Interviewer: The target is a DUF2796 domain-containing protein from unclassified Nitrosomonas.

Target sequence: MYRKSIMTGWLLFFAASSCGAIASAEHPMHEPHVHGIAVLNIVLEKNEVHLTLESPAMNLLGFEHAPVTDEQKAVFRITQQTLTEATGLFTFPGANCQLQSSDIQMLEKQTHSDHDDHGHASEHADIHANYRFNCSQIQQLNDITTHLFAVFPGIQQIKAQWITSRSQGMKTLTPATNSLTIK

Starting binder: MSEEKREKLEMIATTIGNLTRSIERVKKKMEEEGPTEFSERRLEVFQHALAIAQKNYADVLAE

Computed backbone of the complex, before any changes:
């Protein structure tokens, strides 16, 4: 049951953290609402690759409000279509992957906990994406390449985290180093 | 405990912490605005990833 699993998992995590260096509180993944930075979580399980993307809307649209001008409306529509179709956003060499689902949330307002700036009452907006790929040859997958930098030049860094049943890792991606090794 | 094992555990613990914070952010948003199909699916992905990381941590610890 969801409640029981969460309570048990939290207690175990706390105990495990006390046995070694405490990394969870002192090494947080970068928060998603820093202009120029996006966050990518990657989970490999069975024949599927799940990706979650979080980015300030500024990185993808160049603005963080509902589109008003015709130019803004065109950028909004094209960005949403590009993210939804996901064509050419990720490469999974050798794994024979096909997109099974994509869900895009445009212009999600930031919650209080994600922003420390109390002196500015302005609101910021993010774009979130969920992807699921089915990869018939996932055992051949060693590297994942993102093309997000070329498609969205407003992204300067991607804080990536990946997890498989055998290992996990983190890497800060840049236009010059846009691939991560998942082995 | 070897240095290699310590470094593996620290990396996994960092991953667990990051996932935990992501889950908390999604849950807070759902509490404030109500759940949606999008937020429920996103939460499921993070929770599943957390379970995998917890298992990986336990496996390394037991080595």
């Amino acid at each position: 049951m969801y409640r029981k699993s969460i309570m048990t998992g939290w207690l175990l995590f706390f105990a495990a953290s006390s046995c070694g260096a405490i990394a969870s509180a002192e090494h947080p993944m970068h928060e998603p609402h820093v202009h120029g930075i996006a966050v990518l979580n990657i989970v490999l399980e069975k024949n599927e690759v799940h990706l979650t993307l979080e980015s300030p809307a500024m990185n993808l649209l160049g603005f963080e409000h509902a589109p008003v001008t015709d130019e803004q409306k065109a950028v909004f529509r094209i960005t949403q279509q590009t993210l939804t179709e996901a064509t050419g956003l990720f490469t999974f060499p050798g794994a024979n992957c096909q997109l099974q689902s994509s869900d895009i949330q445009m212009l999600e307002k930031q919650t209080h906990s994600d922003h420390d700036d109390h002196g500015h009452a302005s609101e910021h907006a993010d774009i979130h994406a969920n992807y699921r790929f089915n990869c018939s040859q996932i055992q051949q997958l060693n590297d994942i390449t993102t093309h997000l930098f070329a498609v969205f030049p407003g992204i300067q860094q991607i804080k990536a985290q990946w997890i498989t049943s055998r290992s996990q890792g983190m890497k800060t991606l840049t236009p010059a180093t846009n691939s991560l090794t998942i082995k | 405990m070897s240095e290699e094992k310590r470094e593996k555990l620290e990396m996994i613990a960092t991953t667990i912490g990051n996932l935990t914070r992501s889950i908390e952010r999604v849950k807070k948003k759902m509490e404030e605005e109500g759940p949606t199909e999008f937020s429920e699916r996103r939460l499921e992905v993070f929770q599943h990833a957390l379970a995998i990381a917890q298992k990986n941590y336990a496996d390394v610890l037991a080595e």

Designer: Every structure and binding effect here is a computed prediction, with no measurement behind it.

Interviewer: The first step is F38Y. On the binder's second helix, F38 lies against target D103, I104, Q105, H128 and N130. Can I order it without worrying about losing binding?

Designer: No, predicted binding drops sharply, and the variant finds no reliable placement. Tyrosine adds only a hydroxyl, so the site may lack room or a hydrogen-bond partner for it.

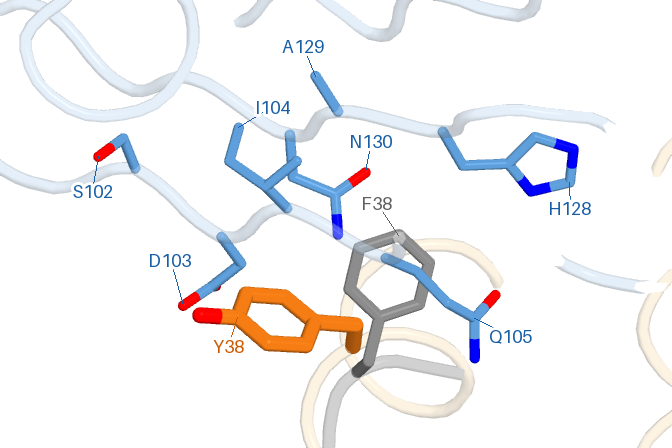
F38Y overlaid on the earlier pose near target D103, Q105, H128 and N130, with the old side chain gray, the new one orange and the target blue. Only one of the repeated predictions is pictured each time, with dashes for its possible hydrogen bonds; the text goes by what most predictions agree on, which may be fewer bonds.

Interviewer: Binder F46, on the same helix, rests on target N41 and T52. Does F46Q bind more tightly than the template, our best design so far?

Designer: No, it is predicted to bind far less tightly, with no dependable pose. A flexible, polar glutamine probably cannot cover those strand residues as the flat ring does.

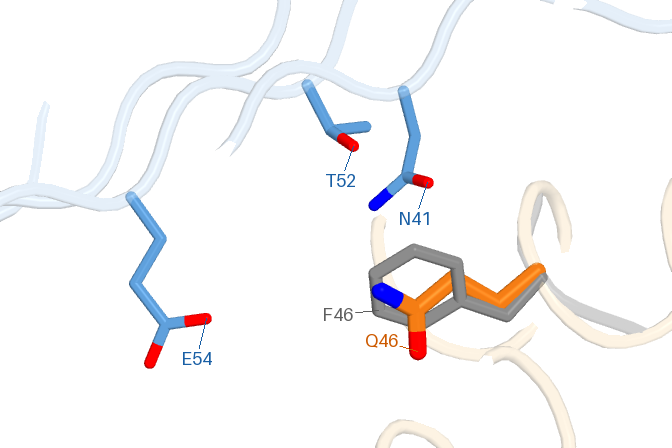
F46Q beside target N41, T52 and E54.

Interviewer: R25, on the binder's first helix, forms a salt bridge with target E54. In which direction does R25M push binding?

Designer: Nowhere much, by prediction. Methionine makes no lasting target contact, so the bridge looks dispensable, perhaps because water competes for those charges. We keep R25.

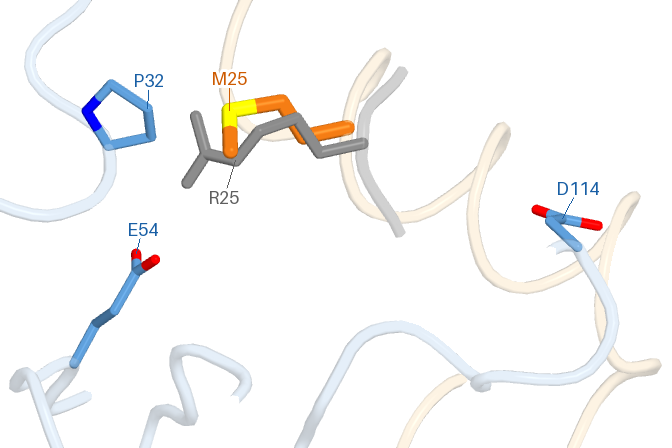
R25M with target P32, E54 and D114.

Interviewer: Next, A49L with Q54N, both in the second helix. Binder A49 grazes target V43 and I163, while Q54 has no regular partner. Would skipping this pair mean missing a better binder?

Designer: No, expected binding falls steeply and the pose becomes uncertain. Leucine may crowd a tight gap, and asparagine suits helices less than glutamine does, but I cannot separate their effects.

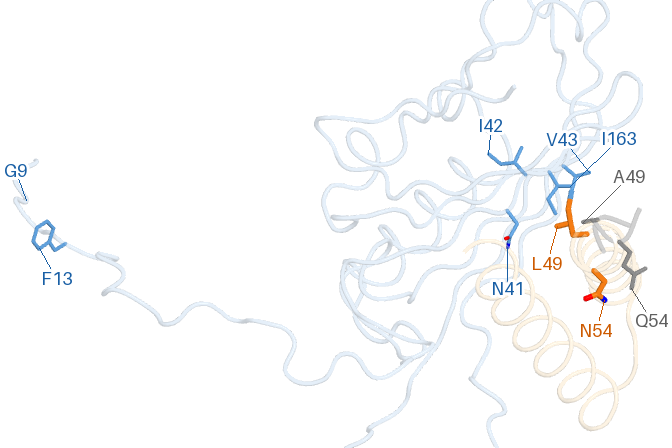
A49L and Q54N, with target residues including N41, V43 and I163.

Interviewer: Binder L19, in the first helix, leans on target I163. Is L19H safe to order?

Designer: Yes, binding should hold steady. Histidine meets target Q161 instead. Binder M11 gains contact with target M170, and binder V45 with target T52, while the binder loses its T15 packing and R25 salt bridge. Those changes may cancel out. The template stays.

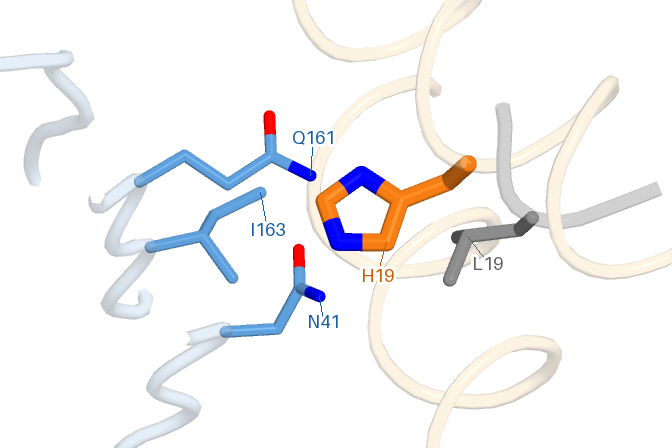
L19H near target N41, Q161 and I163.

Interviewer: Now L19M with F46H, replacing the leucine on target I163 and the ring on target N41 and T52. Does that bind more tightly?

Designer: No, much less tightly in the prediction. M19 only brushes target N41 and Q161, and H46 retains T52 alone. I suspect the smaller, more polar ring, given F46Q, though neither substitution is isolated here.

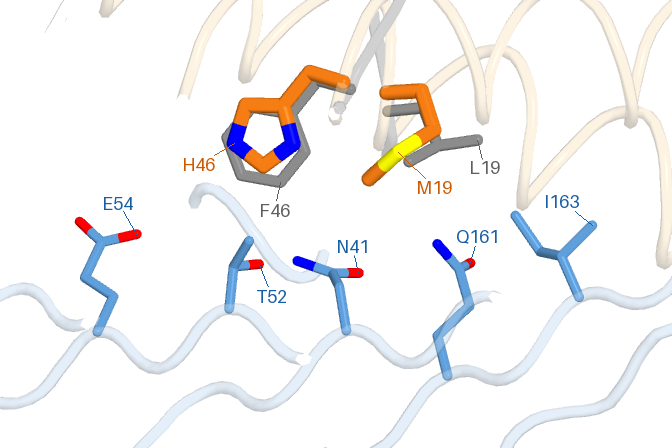
L19M and F46H with target N41, T52, Q161 and I163.

Interviewer: Binder E24, in the first helix, has no consistent target contact. Which way does E24G move binding?

Designer: Computed binding stays about where it is. The pose shifts, but glycine makes no steady contact either. Although glycine tends to loosen helices, it seems tolerated here. We retain E24.

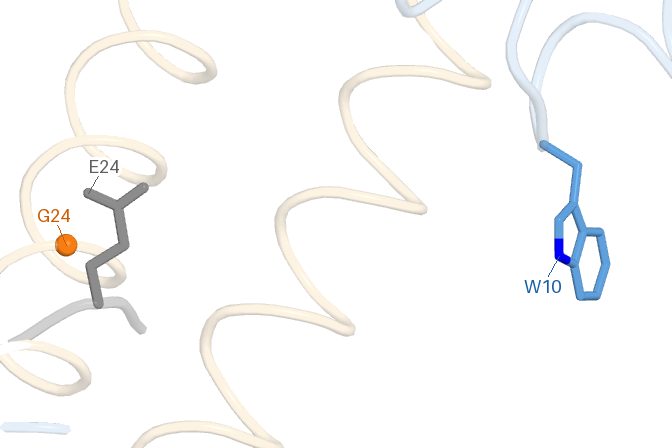
E24G shown with target W10.

Interviewer: I'm tempted to drop E24H, at that same unengaged position, from the panel. Would I miss a better binder?

Designer: No, it is predicted to bind about the same. Histidine also finds no regular partner, suggesting this position matters little to the interface. The template is unchanged.

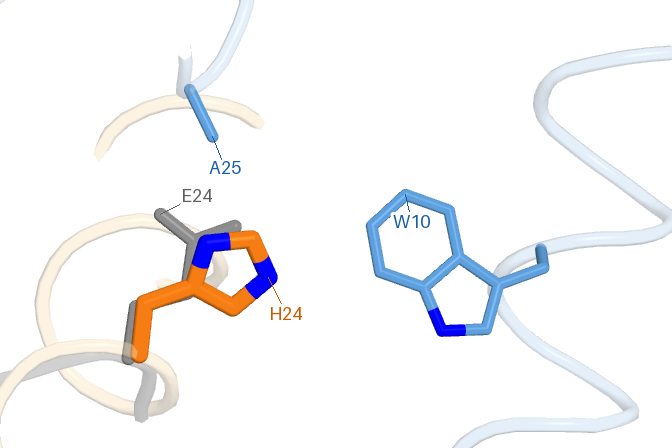
E24H shown with target W10 and A25.

Interviewer: Then K29E with F38L. Binder K29, late in the first helix, touches target loop residues E108 and T111 and hydrogen-bonds to the K109 backbone. F38 covers the patch around target Q105 and H128. Can I order this without risking binding?

Designer: No, binding likely drops a long way, and no convincing pose emerges. Glutamate could repel target E108, while leucine lacks the ring's broad face. Either or both could be responsible.

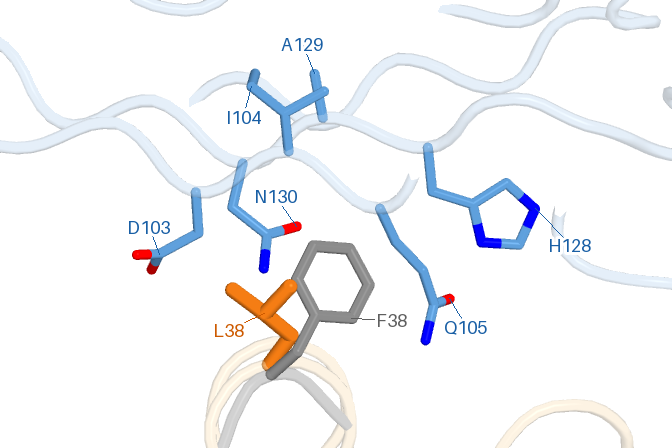
F38L overlaid on the earlier pose near target D103, Q105, H128 and N130.

Interviewer: What about K29L with Q54E? That replaces the binder's lysine on the target loop and its unpartnered glutamine. Is it tighter than the template?

Designer: No, modelled binding is far weaker, with no settled pose. Leucine cannot donate the lysine's hydrogen bond to the target K109 backbone, a plausible cause, though the added charge from Q54E may also matter.

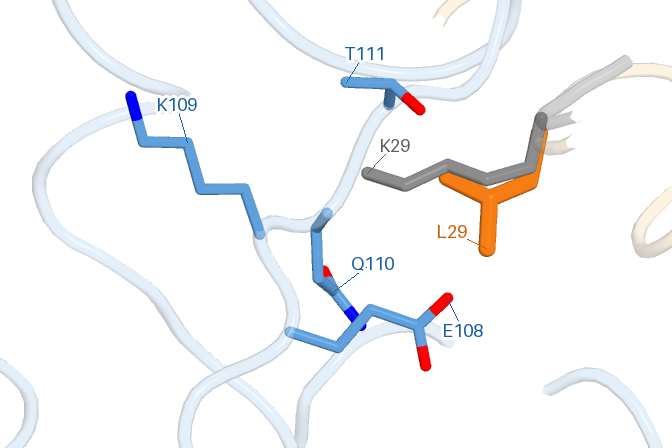
K29L beside target E108, K109, Q110 and T111.

Interviewer: Binder M11, in the first helix, only skims target Q168 and M170. In which direction does M11I push binding?

Designer: Upward, by prediction. The pose shifts and isoleucine settles against target Q168. Its stiffer, branched side chain may seat better than methionine does. This variant becomes the template.

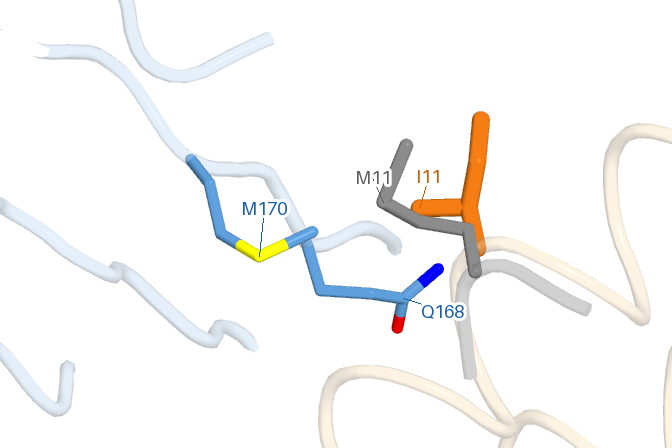
M11I next to target Q168 and M170.

Interviewer: Further along that helix come T15I and L19I. Binder T15 contacts target Q161 and I163, and L19 contacts I163. Would dropping the pair mean missing a better binder?

Designer: Yes, keep it; it is predicted to bind better. I15 retains both partners and reaches target Q168, G169 and M170. I19 only grazes Q161 and I163, and binder A49 loses its packing against target V43. Wider nonpolar coverage at position 15 could explain the gain, but neither substitution appears alone. Both join M11I in the template.

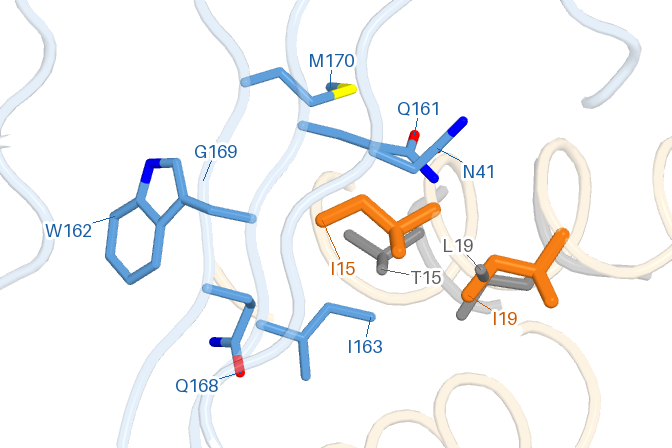
T15I and L19I with target Q161, I163, Q168, G169 and M170.

Interviewer: Binder N56, in the second helix, hydrogen-bonds to target Q168 and the T164 backbone. Can I order N56R without losing binding?

Designer: No, expect a large loss. Arginine still bonds to target Q168, lies against I163 and R166, and trades the T164 backbone bond for one to R166. The pose shifts, and binder I11 takes over target Q168, G169 and M170 from I15. The longer side chain may force a poorer fit, and it brings positive charge near target R166.

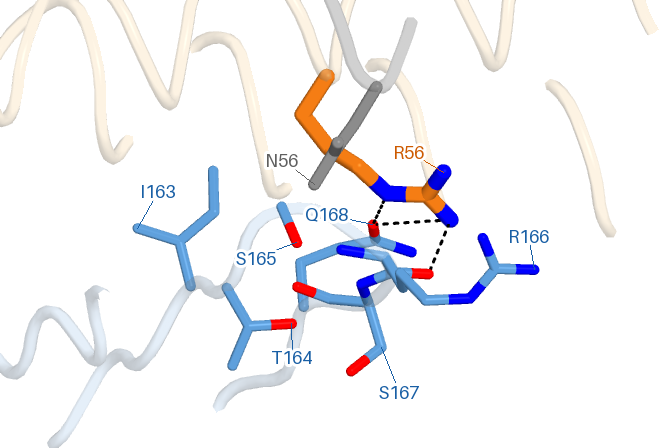
N56R beside target I163, T164, R166 and Q168.

Interviewer: Next, F38A with H48R. Binder F38 spans the patch around target Q105 and H128, and H48, also in the second helix, touches and hydrogen-bonds to target E45. Does this variant bind more tightly?

Designer: No, far less tightly in the model, even though R48 forms a salt bridge with target E45. A38 reaches only target D103, the pose moves, and binder R42 loses target H128 and its backbone bonds to L53 and A129. Losing the ring may unseat R42, though H48R could contribute.

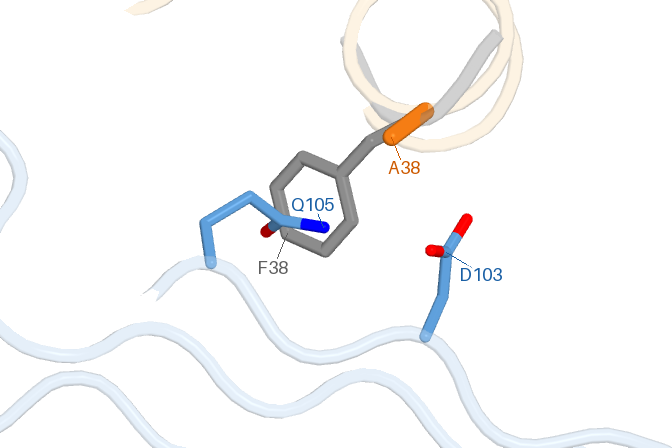
F38A, with the old binder overlaid on the new pose, near target D103 and Q105.

Interviewer: Consider K29Y with R42W. In this template, binder K29 forms a salt bridge with target E108 and bonds to the K109 backbone. Binder R42 touches target H128 and hydrogen-bonds to N130 and the L53 and A129 backbones. Which way does binding go?

Designer: Steeply downward, as predicted. Y29 scarcely reaches target E108. W42 lies against target T52, E54, H128 and N130 without arginine's hydrogen bonds, and binder V45 leaves target T52. Aromatic bulk seems a poor replacement for these polar links, though the share of each substitution is unclear.

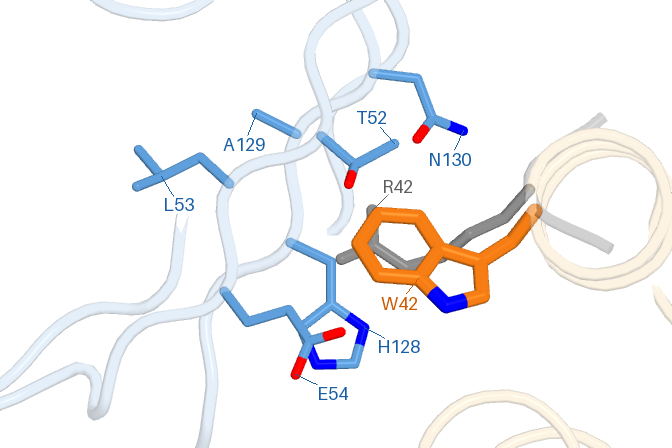
R42W among target T52, L53, E54, H128, A129 and N130.

Interviewer: Now R21Q with E32P. Binder R21, in the first helix, rests on target H30, and E32, near that helix's end, brushes target T111. Would leaving them out cost me a better binder?

Designer: No, computed binding is about level. Q21 lightly touches target P28 and H30, and P32 has no stable contact. The original contacts probably contribute little, and proline may be tolerated because the helix is ending. The template stands.

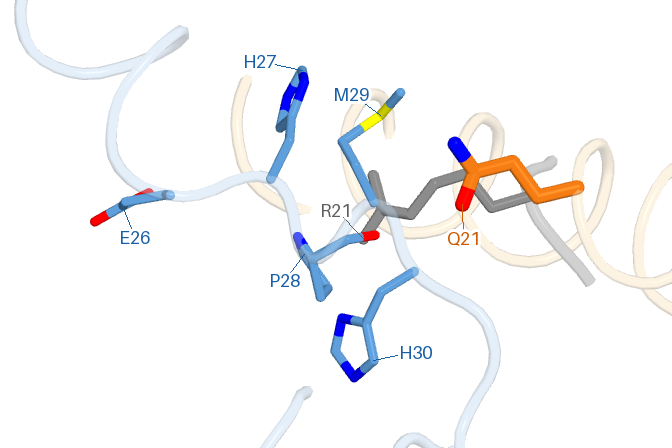
R21Q near target H27, P28 and H30.

Interviewer: Which design is best overall?

Designer: The one carrying M11I, T15I and L19I, which has a confidently modelled interface and is predicted to bind far better than the start.

Its sequence: MSEEKREKLEIIATIIGNITRSIERVKKKMEEEGPTEFSERRLEVFQHALAIAQKNYADVLAE

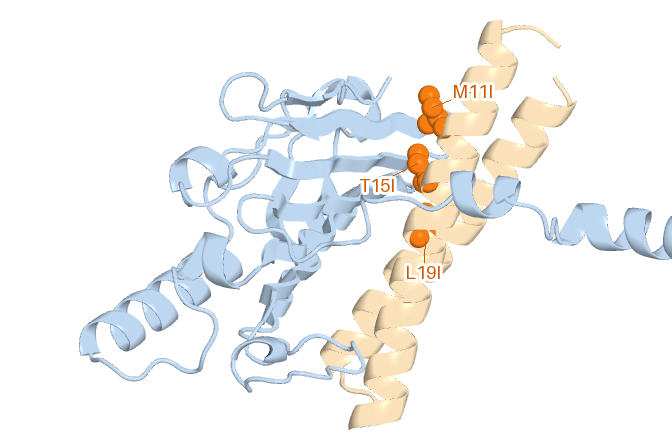
The final complex, with the target pale blue, the binder pale orange and the side chains that differ from the start as orange spheres.

Interviewer: What does this target want from a binder?

Designer: The predictions favor branched nonpolar side chains on the first helix, with I15 spread over target Q161, I163 and Q168 through M170. Isoleucine is also favored at binder position 11, although it is not a firm contact in the final complex. On the second helix, they favor phenylalanine at 38, against target Q105 and H128, and at 46, against N41 and T52. A short hydrogen-bonding asparagine suits position 56, beside target T164 and Q168.

With less certainty, because these changed only in pairs, they favor binder K29 at the target's E108 loop, R42 bonding to its backbone, and a small residue at 49. H48 remains on target E45. Binder positions 19, 21, 24, 25 and 32 look more forgiving. The predictions argue against tyrosine at 38, glutamine at 46, arginine at 56, and probably any substitution that shrinks either phenylalanine or removes those backbone hydrogen bonds.